# A nanobody against a Bradyrhizobium UTRA domain-containing protein

Target, the UTRA domain-containing protein: PPADRDRLGVKKANKVVAITCRHSADKVPFAVEDRLIDLSSVPDAATADFSREPPGSWLLHHVPWTEAEHTISAIVADDRAAEALAIAVGAPCLVIDRYTWRSARTITAVRLLYPGDSHRLVARFKGG

Starting nanobody, numbered sequentially like the target rather than by an antibody scheme: QVQLVESGGGLVQAGGSLRLSCTASGYVLGGYINAWYRQAPGKERELVAAISRLKSTDYADSVKGRFTISRDNTKNTVSLQMDSLKPEDTAVYYCNARMMRLRKGLDEDFWGQGTQVTVSS

Here is the predicted structure of the unmutated complex.
């Protein structure tokens, strides 16, 4: 089914746009997104309408990239994460942090936070 | 606290070469985007070369093919090899380490004191 998105906040500073989104499926939250977009590299982000297109999708359509780094970790939910995800304070969360570059220019950094009891990452490898 | 220390500047004749080095204390340079900037008198500071955490590079058009940025993570050193130097390259060269942090409002941006490069005709 299609996912819904709630914008929890957008802030602009001299060098960055900071965006917080809550993602839901069937009105159940499944992710919180905290994102920074580098305005020196992506000046159009200052005027983009992220209520019509999610920031990640907007970046894929508008900004070429060459490198990304993912960091996968676990944390416990603080008060804000618990409220946004409708889970208990202290509940385990899966975290994906991603930094994206074009050559040596920063494009975006994002943290995606998922309830740990309902989400997992699966990777399959073939051994030699 | 983070300190970036440049070395390798000096006086050189046009067509010559210099190698600048930047070393950090208290910090692992490989966790940052590293760059060299330069500033000639009366001009604004300009990017010369940058190297990403994954060693991708970017250069100002005026130095492409003549300058090479590299990072040695074992020595915690970023270097700028400058070949075929021109009088226009005369400037103070600054080492920079920058990382955009996921936490709002934390943007680490560290600068060295600068090293003079003078290219005589």
């Amino acid at each position: 089914p299609p996912a819904d998105r709630d914008r929890l906040g957008v802030k602009k500073a001299n060098k960055v746009v900071a965006i917080t989104c809550r993602h839901s499926a069937d009105k159940v939250p499944f992710a919180v997104e905290d994102r920074l977009i580098d305005l020196s590299s992506v000046p159009d982000a200052a005027t983009a309408d992220f209520s019509r297109e999610p920031p990640g999708s907007w970046l894929l359509h508008h900004v070429p990239w060459t490198e990304a780094e993912h960091t996968i970790s676990a944390i416990v939910a603080d008060d804000r994460a618990a409220e946004a995800l409708a889970i208990a304070v202290g509940a385990p969360c899966l975290v994906i942090d991603r930094y994206t570059w074009r050559s040596a220019r920063t494009i975006t950094a994002v943290r995606l936070l998922y309830p740990g009891d309902s989400h997992r990452l699966v990777a399959r490898f073939k051994g030699g | 606290q983070v300190q970036l220390v440049e070395s390798g500047g000096g006086l050189v004749q046009a067509g010559g070469s210099l190698r600048l080095s930047c070393t950090a204390s208290g910090y692992v340079l490989g966790g940052y985007i590293n760059a060299w900037y330069r500033q000639a008198p009366g001009k604004e500071r300009e990017l010369v070369a940058a190297i990403s955490r994954l060693k991708s590079t970017d250069y100002a058009d005026s130095v492409k093919g003549r300058f090479t940025i590299s990072r040695d993570n074992t020595k915690n050193t970023v270097s700028l090899q400058m070949d075929s130097l021109k009088p226009e390259d005369t400037a103070v060269y600054y080492c920079n380490a920058r990382m955009m942090r996921l936490r709002k409002g934390l943007d680490e941006d560290f600068w060295g004191q600068g090293t003079q490069v003078t290219v005589s005709s």

Every structure and outcome here reflects a computer prediction of the interface, not a laboratory measurement.

## Trial 1: T57Q

With T57Q, predicted binding stayed about the same as for the starting design. The model could not place the nanobody reliably with either threonine or the longer glutamine at this CDR2 position, so there were no contacts to compare. The starting design remained the current lead.

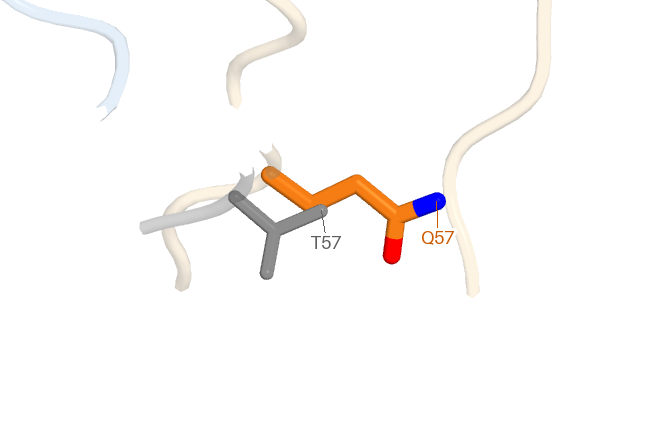
T57Q, with no target residue near enough to draw; close-ups show the old side chain in gray, the new one in orange and target residues in blue. Only one of the repeated predictions is pictured each time, with dashes for its possible hydrogen bonds; the description keeps to bonds found in a majority of the models.

## Trial 2: M100L

The predicted binding outlook for M100L was positive. The nanobody now had a defined position, with this CDR3 leucine resting against the target's L36, T106, T108 and A109. Leucine is branched and less flexible than methionine, which may have suited that compact, uncharged patch. This variant became the current lead.

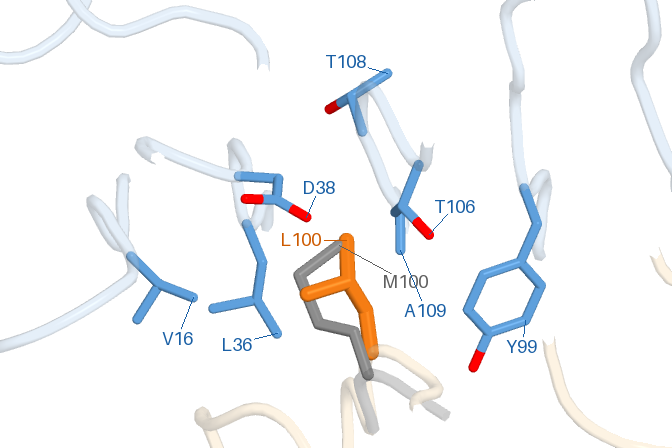
M100L among target residues including L36, T106, T108 and A109.

## Trial 3: I33L

After I33L, the complex was expected to form about as readily. The CDR1 isoleucine had contacted the target's W101, A104 and T106, whereas leucine kept only A104. Binder R53 also lost its packing against target W101, and binder R98 against target K15. These losses had little apparent cost, but the swap was not kept.

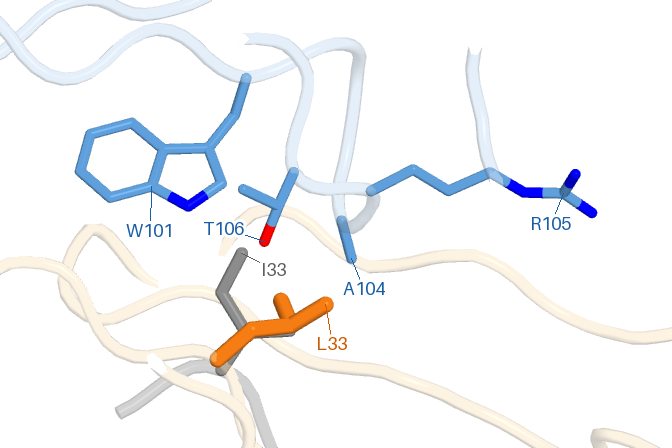
I33L beside target W101, A104, R105 and T106.

## Trial 4: G105S

G105S was a predicted setback. The CDR3 glycine had just grazed the target's V16 and L36, and with serine the binding arrangement became uncertain. Serine may have brought a hydroxyl near nonpolar residues without the reach to cover them. The current lead kept glycine.

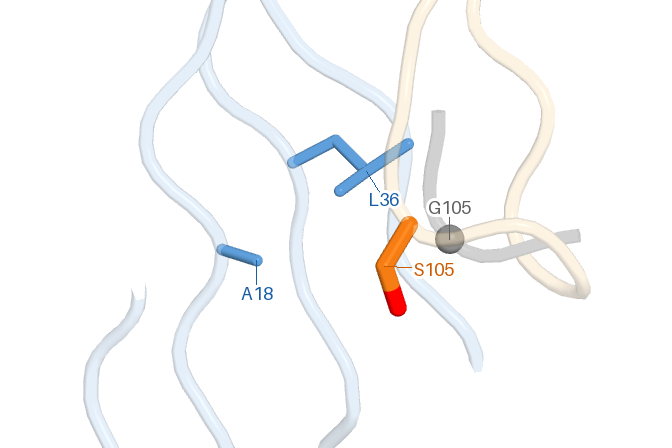
G105S near target A18 and L36.

## Trial 5: R53D

Relative to the current lead, R53D weakened predicted binding. This CDR2 arginine had formed a salt bridge with target E69 and lain against target W101; with aspartate, no dependable complex emerged. A short acidic side chain would probably repel the glutamate and cover little of the tryptophan ring. Arginine stayed.

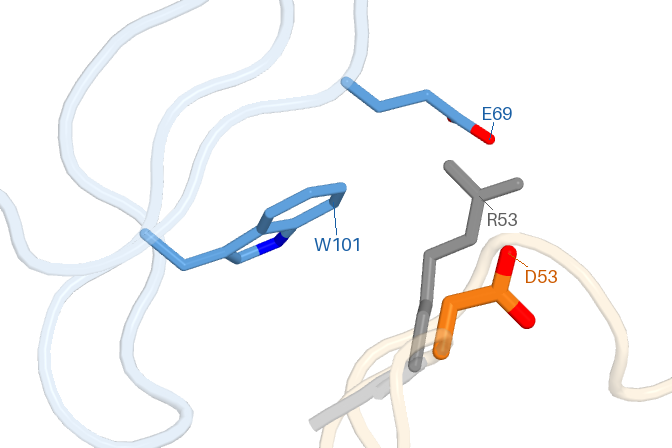
R53D with target E69 and W101.

## Trial 6: L100S

For L100S, the computed binding outlook was strongly negative. Leucine had nestled against target L36, T106, T108 and A109, but serine left the nanobody without a settled position. Its small, polar side chain presumably could not replace that hydrophobic contact. Together with the methionine result, this suggested that both bulk and shape mattered, and leucine was retained.

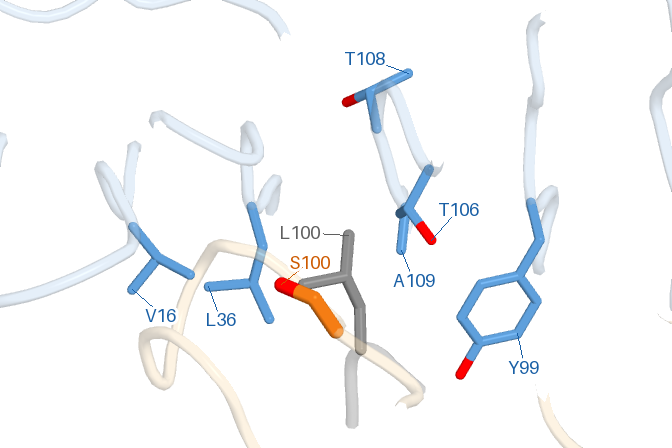
L100S laid onto the earlier design's pose, near target L36, T106, T108 and A109.

## Trial 7: G105M

With G105M, the complex was predicted to form far more readily. Where glycine had only brushed target V16 and L36, methionine lay across target A18, D34 and L36. Its long, flexible, nonpolar side chain probably covered strand surface beyond the reach of glycine or serine, outweighing a lost contact between binder M99 and target Y99. The current lead now carried M100L/G105M.

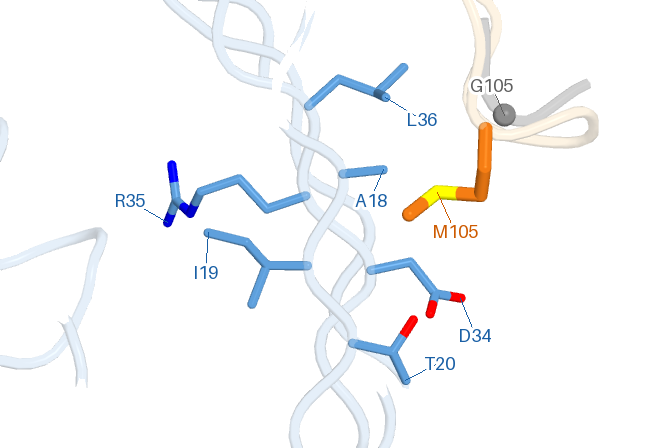
G105M among target residues including A18, D34, R35 and L36.

## Trial 8: L102I

L102I amounted to a neutral change in predicted binding. Both isomers at this CDR3 position contacted target Y99, A109, V110 and R111. Isoleucine gave up target D97 and reached R35 and L36 instead, while binder R103 gained a salt bridge to that aspartate. The site seemed to accept either hydrophobic shape, and leucine stayed.

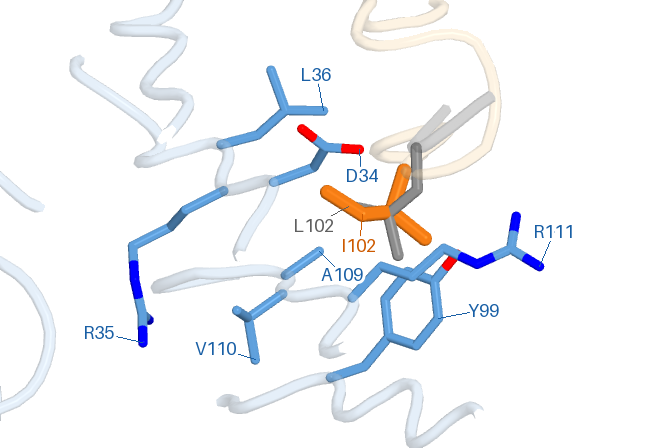
L102I with target R35, L36, Y99, A109, V110 and R111.

## Trial 9: K104E

Modelled binding deteriorated with K104E, and the swap was dropped. Neither lysine nor glutamate at this CDR3 position made a lasting contact with the target, and binder S52 even gained a hydrogen bond to target E67. The contacts did not explain the decline.

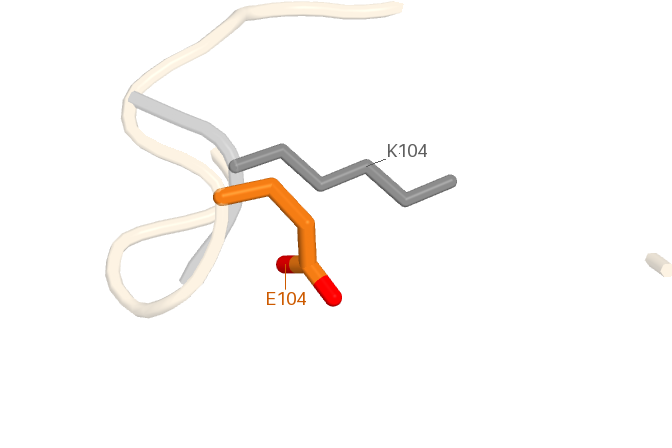
K104E, with no target residue close enough to appear.

## Trial 10: R98H

The predicted outlook for R98H was neutral. The CDR3 arginine had made a salt bridge with target D38 but also sat near the positive charge of target K15. Histidine, shorter and mostly uncharged, only skimmed target D38 and T106. Losing an attraction and a repulsion together may have evened out. The current lead was unchanged.

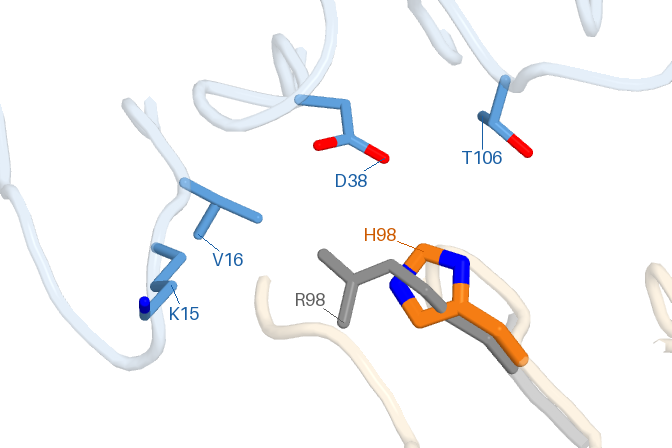
R98H near target K15, V16, D38 and T106.

## Trial 11: L106D

After L106D, the complex was expected to form about as readily as before. Leucine and aspartate alike made only glancing contact with target L36, suggesting that this CDR3 position lay at the rim of the interface. Binder D58 gained a salt bridge to target R105, and binder L100 reached target D38, with no clear benefit. The swap was set aside.

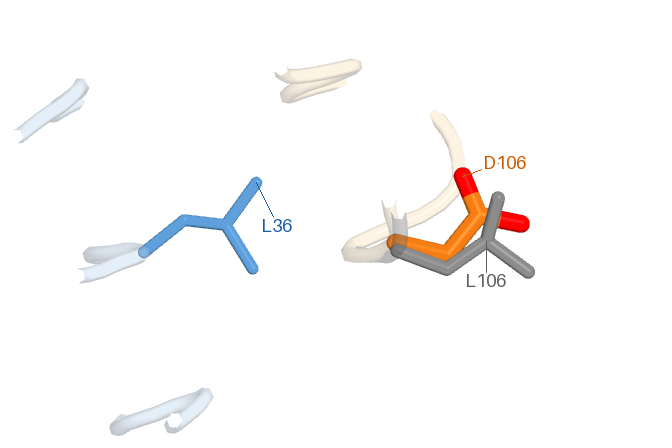
L106D beside target L36.

## Trial 12: L100I

L100I was a setback for computed binding. Leucine had contacted target L36, T106, T108 and A109, and its backbone had hydrogen-bonded to target Y99. Isoleucine touched L36, Y99 and T106 but lost T108, A109 and the hydrogen bond, while binder R103 gained contact with target R111. Branching closer to the backbone probably fitted this patch less well, so hydrophobicity alone seemed insufficient. Leucine stayed.

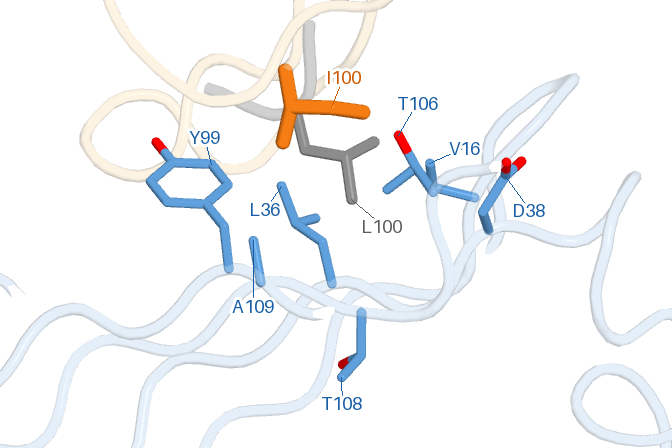
L100I among target residues including L36, Y99, T106, T108 and A109.

## Trial 13: L106M

With L106M, predicted binding held roughly steady. Methionine, like leucine and aspartate, merely grazed target L36, again suggesting a tolerant edge position. The backbone hydrogen bond from binder L100 to target Y99 disappeared at no evident cost, so its loss alone may not have explained the L100I result. The swap was not adopted.

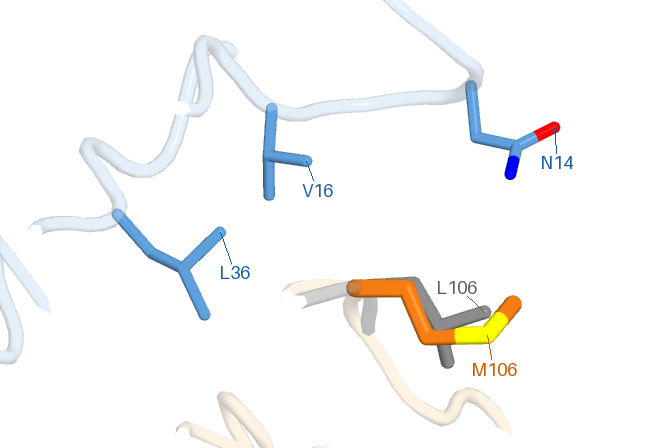
L106M near target N14, V16 and L36.

## Trial 14: S52N

S52N had a positive outlook for predicted binding. The CDR2 serine had rested against target A104. Asparagine kept that contact, reached target W101, and hydrogen-bonded to target E67 and the backbone of target S103. Its longer side chain ends in an amide that can both donate and accept hydrogen bonds, which likely let it link strand and loop. The current lead became S52N/M100L/G105M.

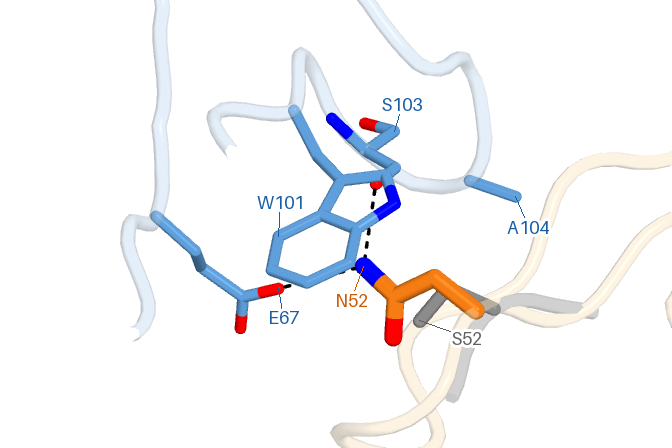
S52N with target E67, W101, S103 and A104.

## Trial 15: A50T

With A50T, the complex was predicted to form far less readily. The CDR2 alanine had lightly touched target A104. Threonine brushed both A104 and target R105, and binder L47 also came against that arginine. These small changes did not account for so large a drop, though a branched side chain may have crowded the target loop. Alanine was kept.

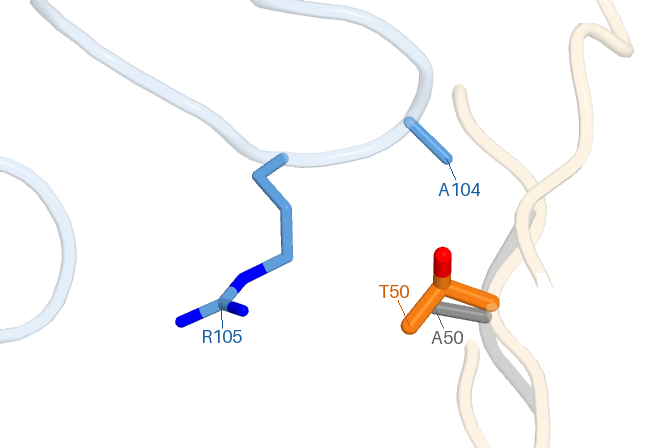
A50T next to target A104 and R105.

## Trial 16: M105G

The reversion M105G was a predicted setback. In the current lead, methionine lay against target A18, D34 and R35, whereas glycine made only faint contact with target V16, A18 and L36. Binder L102 also traded target D97 for L36. This supported the inference that the methionine side chain itself was useful, and it was retained.

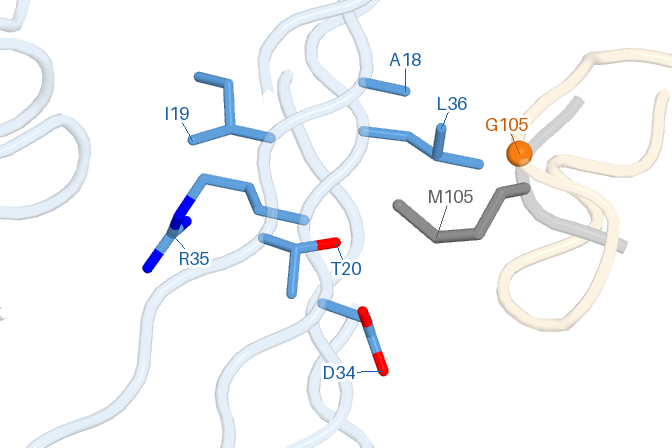
M105G near target A18, D34, R35 and L36.

## Trial 17: M105R

Against the current lead, M105R reduced predicted binding. In place of methionine's contacts with target A18, D34 and R35, arginine formed a hydrogen bond to target T20 and a salt bridge with target D34. It also approached the like-charged R80 of the target, and binder D107 lost contact with target K15. Repulsion and lost packing may have outweighed the new polar bonds, so length alone seemed insufficient. Methionine stayed.

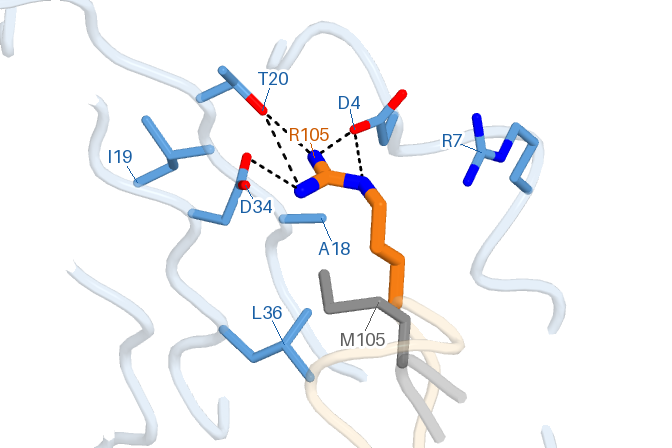
M105R among target residues including A18, T20, D34 and L36.

## The final design

The best design overall carried S52N/M100L/G105M. Its predicted binding was far better than that of the starting nanobody, although the modelled interface was only moderately certain.

Final sequence: QVQLVESGGGLVQAGGSLRLSCTASGYVLGGYINAWYRQAPGKERELVAAINRLKSTDYADSVKGRFTISRDNTKNTVSLQMDSLKPEDTAVYYCNARMLRLRKMLDEDFWGQGTQVTVSS

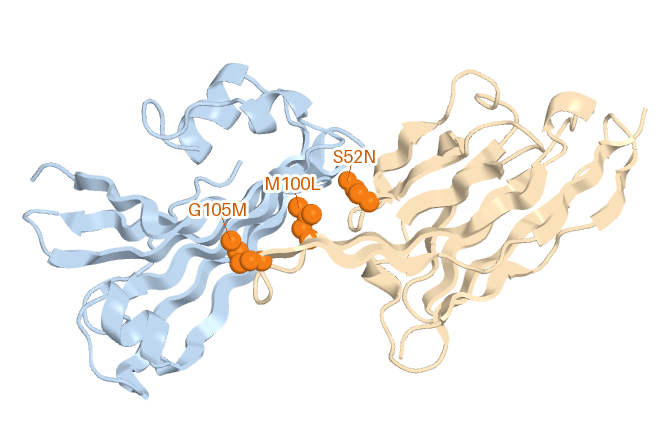
The whole final complex, with the target in pale blue, the binder in pale orange and the side chains that differ from the start as orange spheres.

## What this target wants from a binder

The predictions favored well-fitted hydrophobic side chains from CDR3 on the target's strands. Binder position 100, facing target L36, T106, T108 and A109, did best with leucine. Position 105 favored long, uncharged methionine over target A18, D34 and R35. Position 102, near target Y99 and A109 to R111, accepted leucine or isoleucine.

In CDR2, the predictions favored polar partners around target E67, E69 and W101: asparagine at binder position 52 for hydrogen bonding, and arginine at 53 for a salt bridge and contact with the ring. Binder L54, S56, D58, R103, D107 and D109 also met the target but were never varied. Positions 33, 98 and 106 tolerated the swaps tried.

The predictions argued against methionine, isoleucine and especially serine at binder position 100, and against glycine, serine or arginine at 105. They also disfavored aspartate at 53, glutamate at 104 and, strongly, threonine in place of the small alanine at 50. A new salt bridge was not enough by itself: the clearest modelled gains came with side chains whose shape and polarity appeared to match their patch of the target.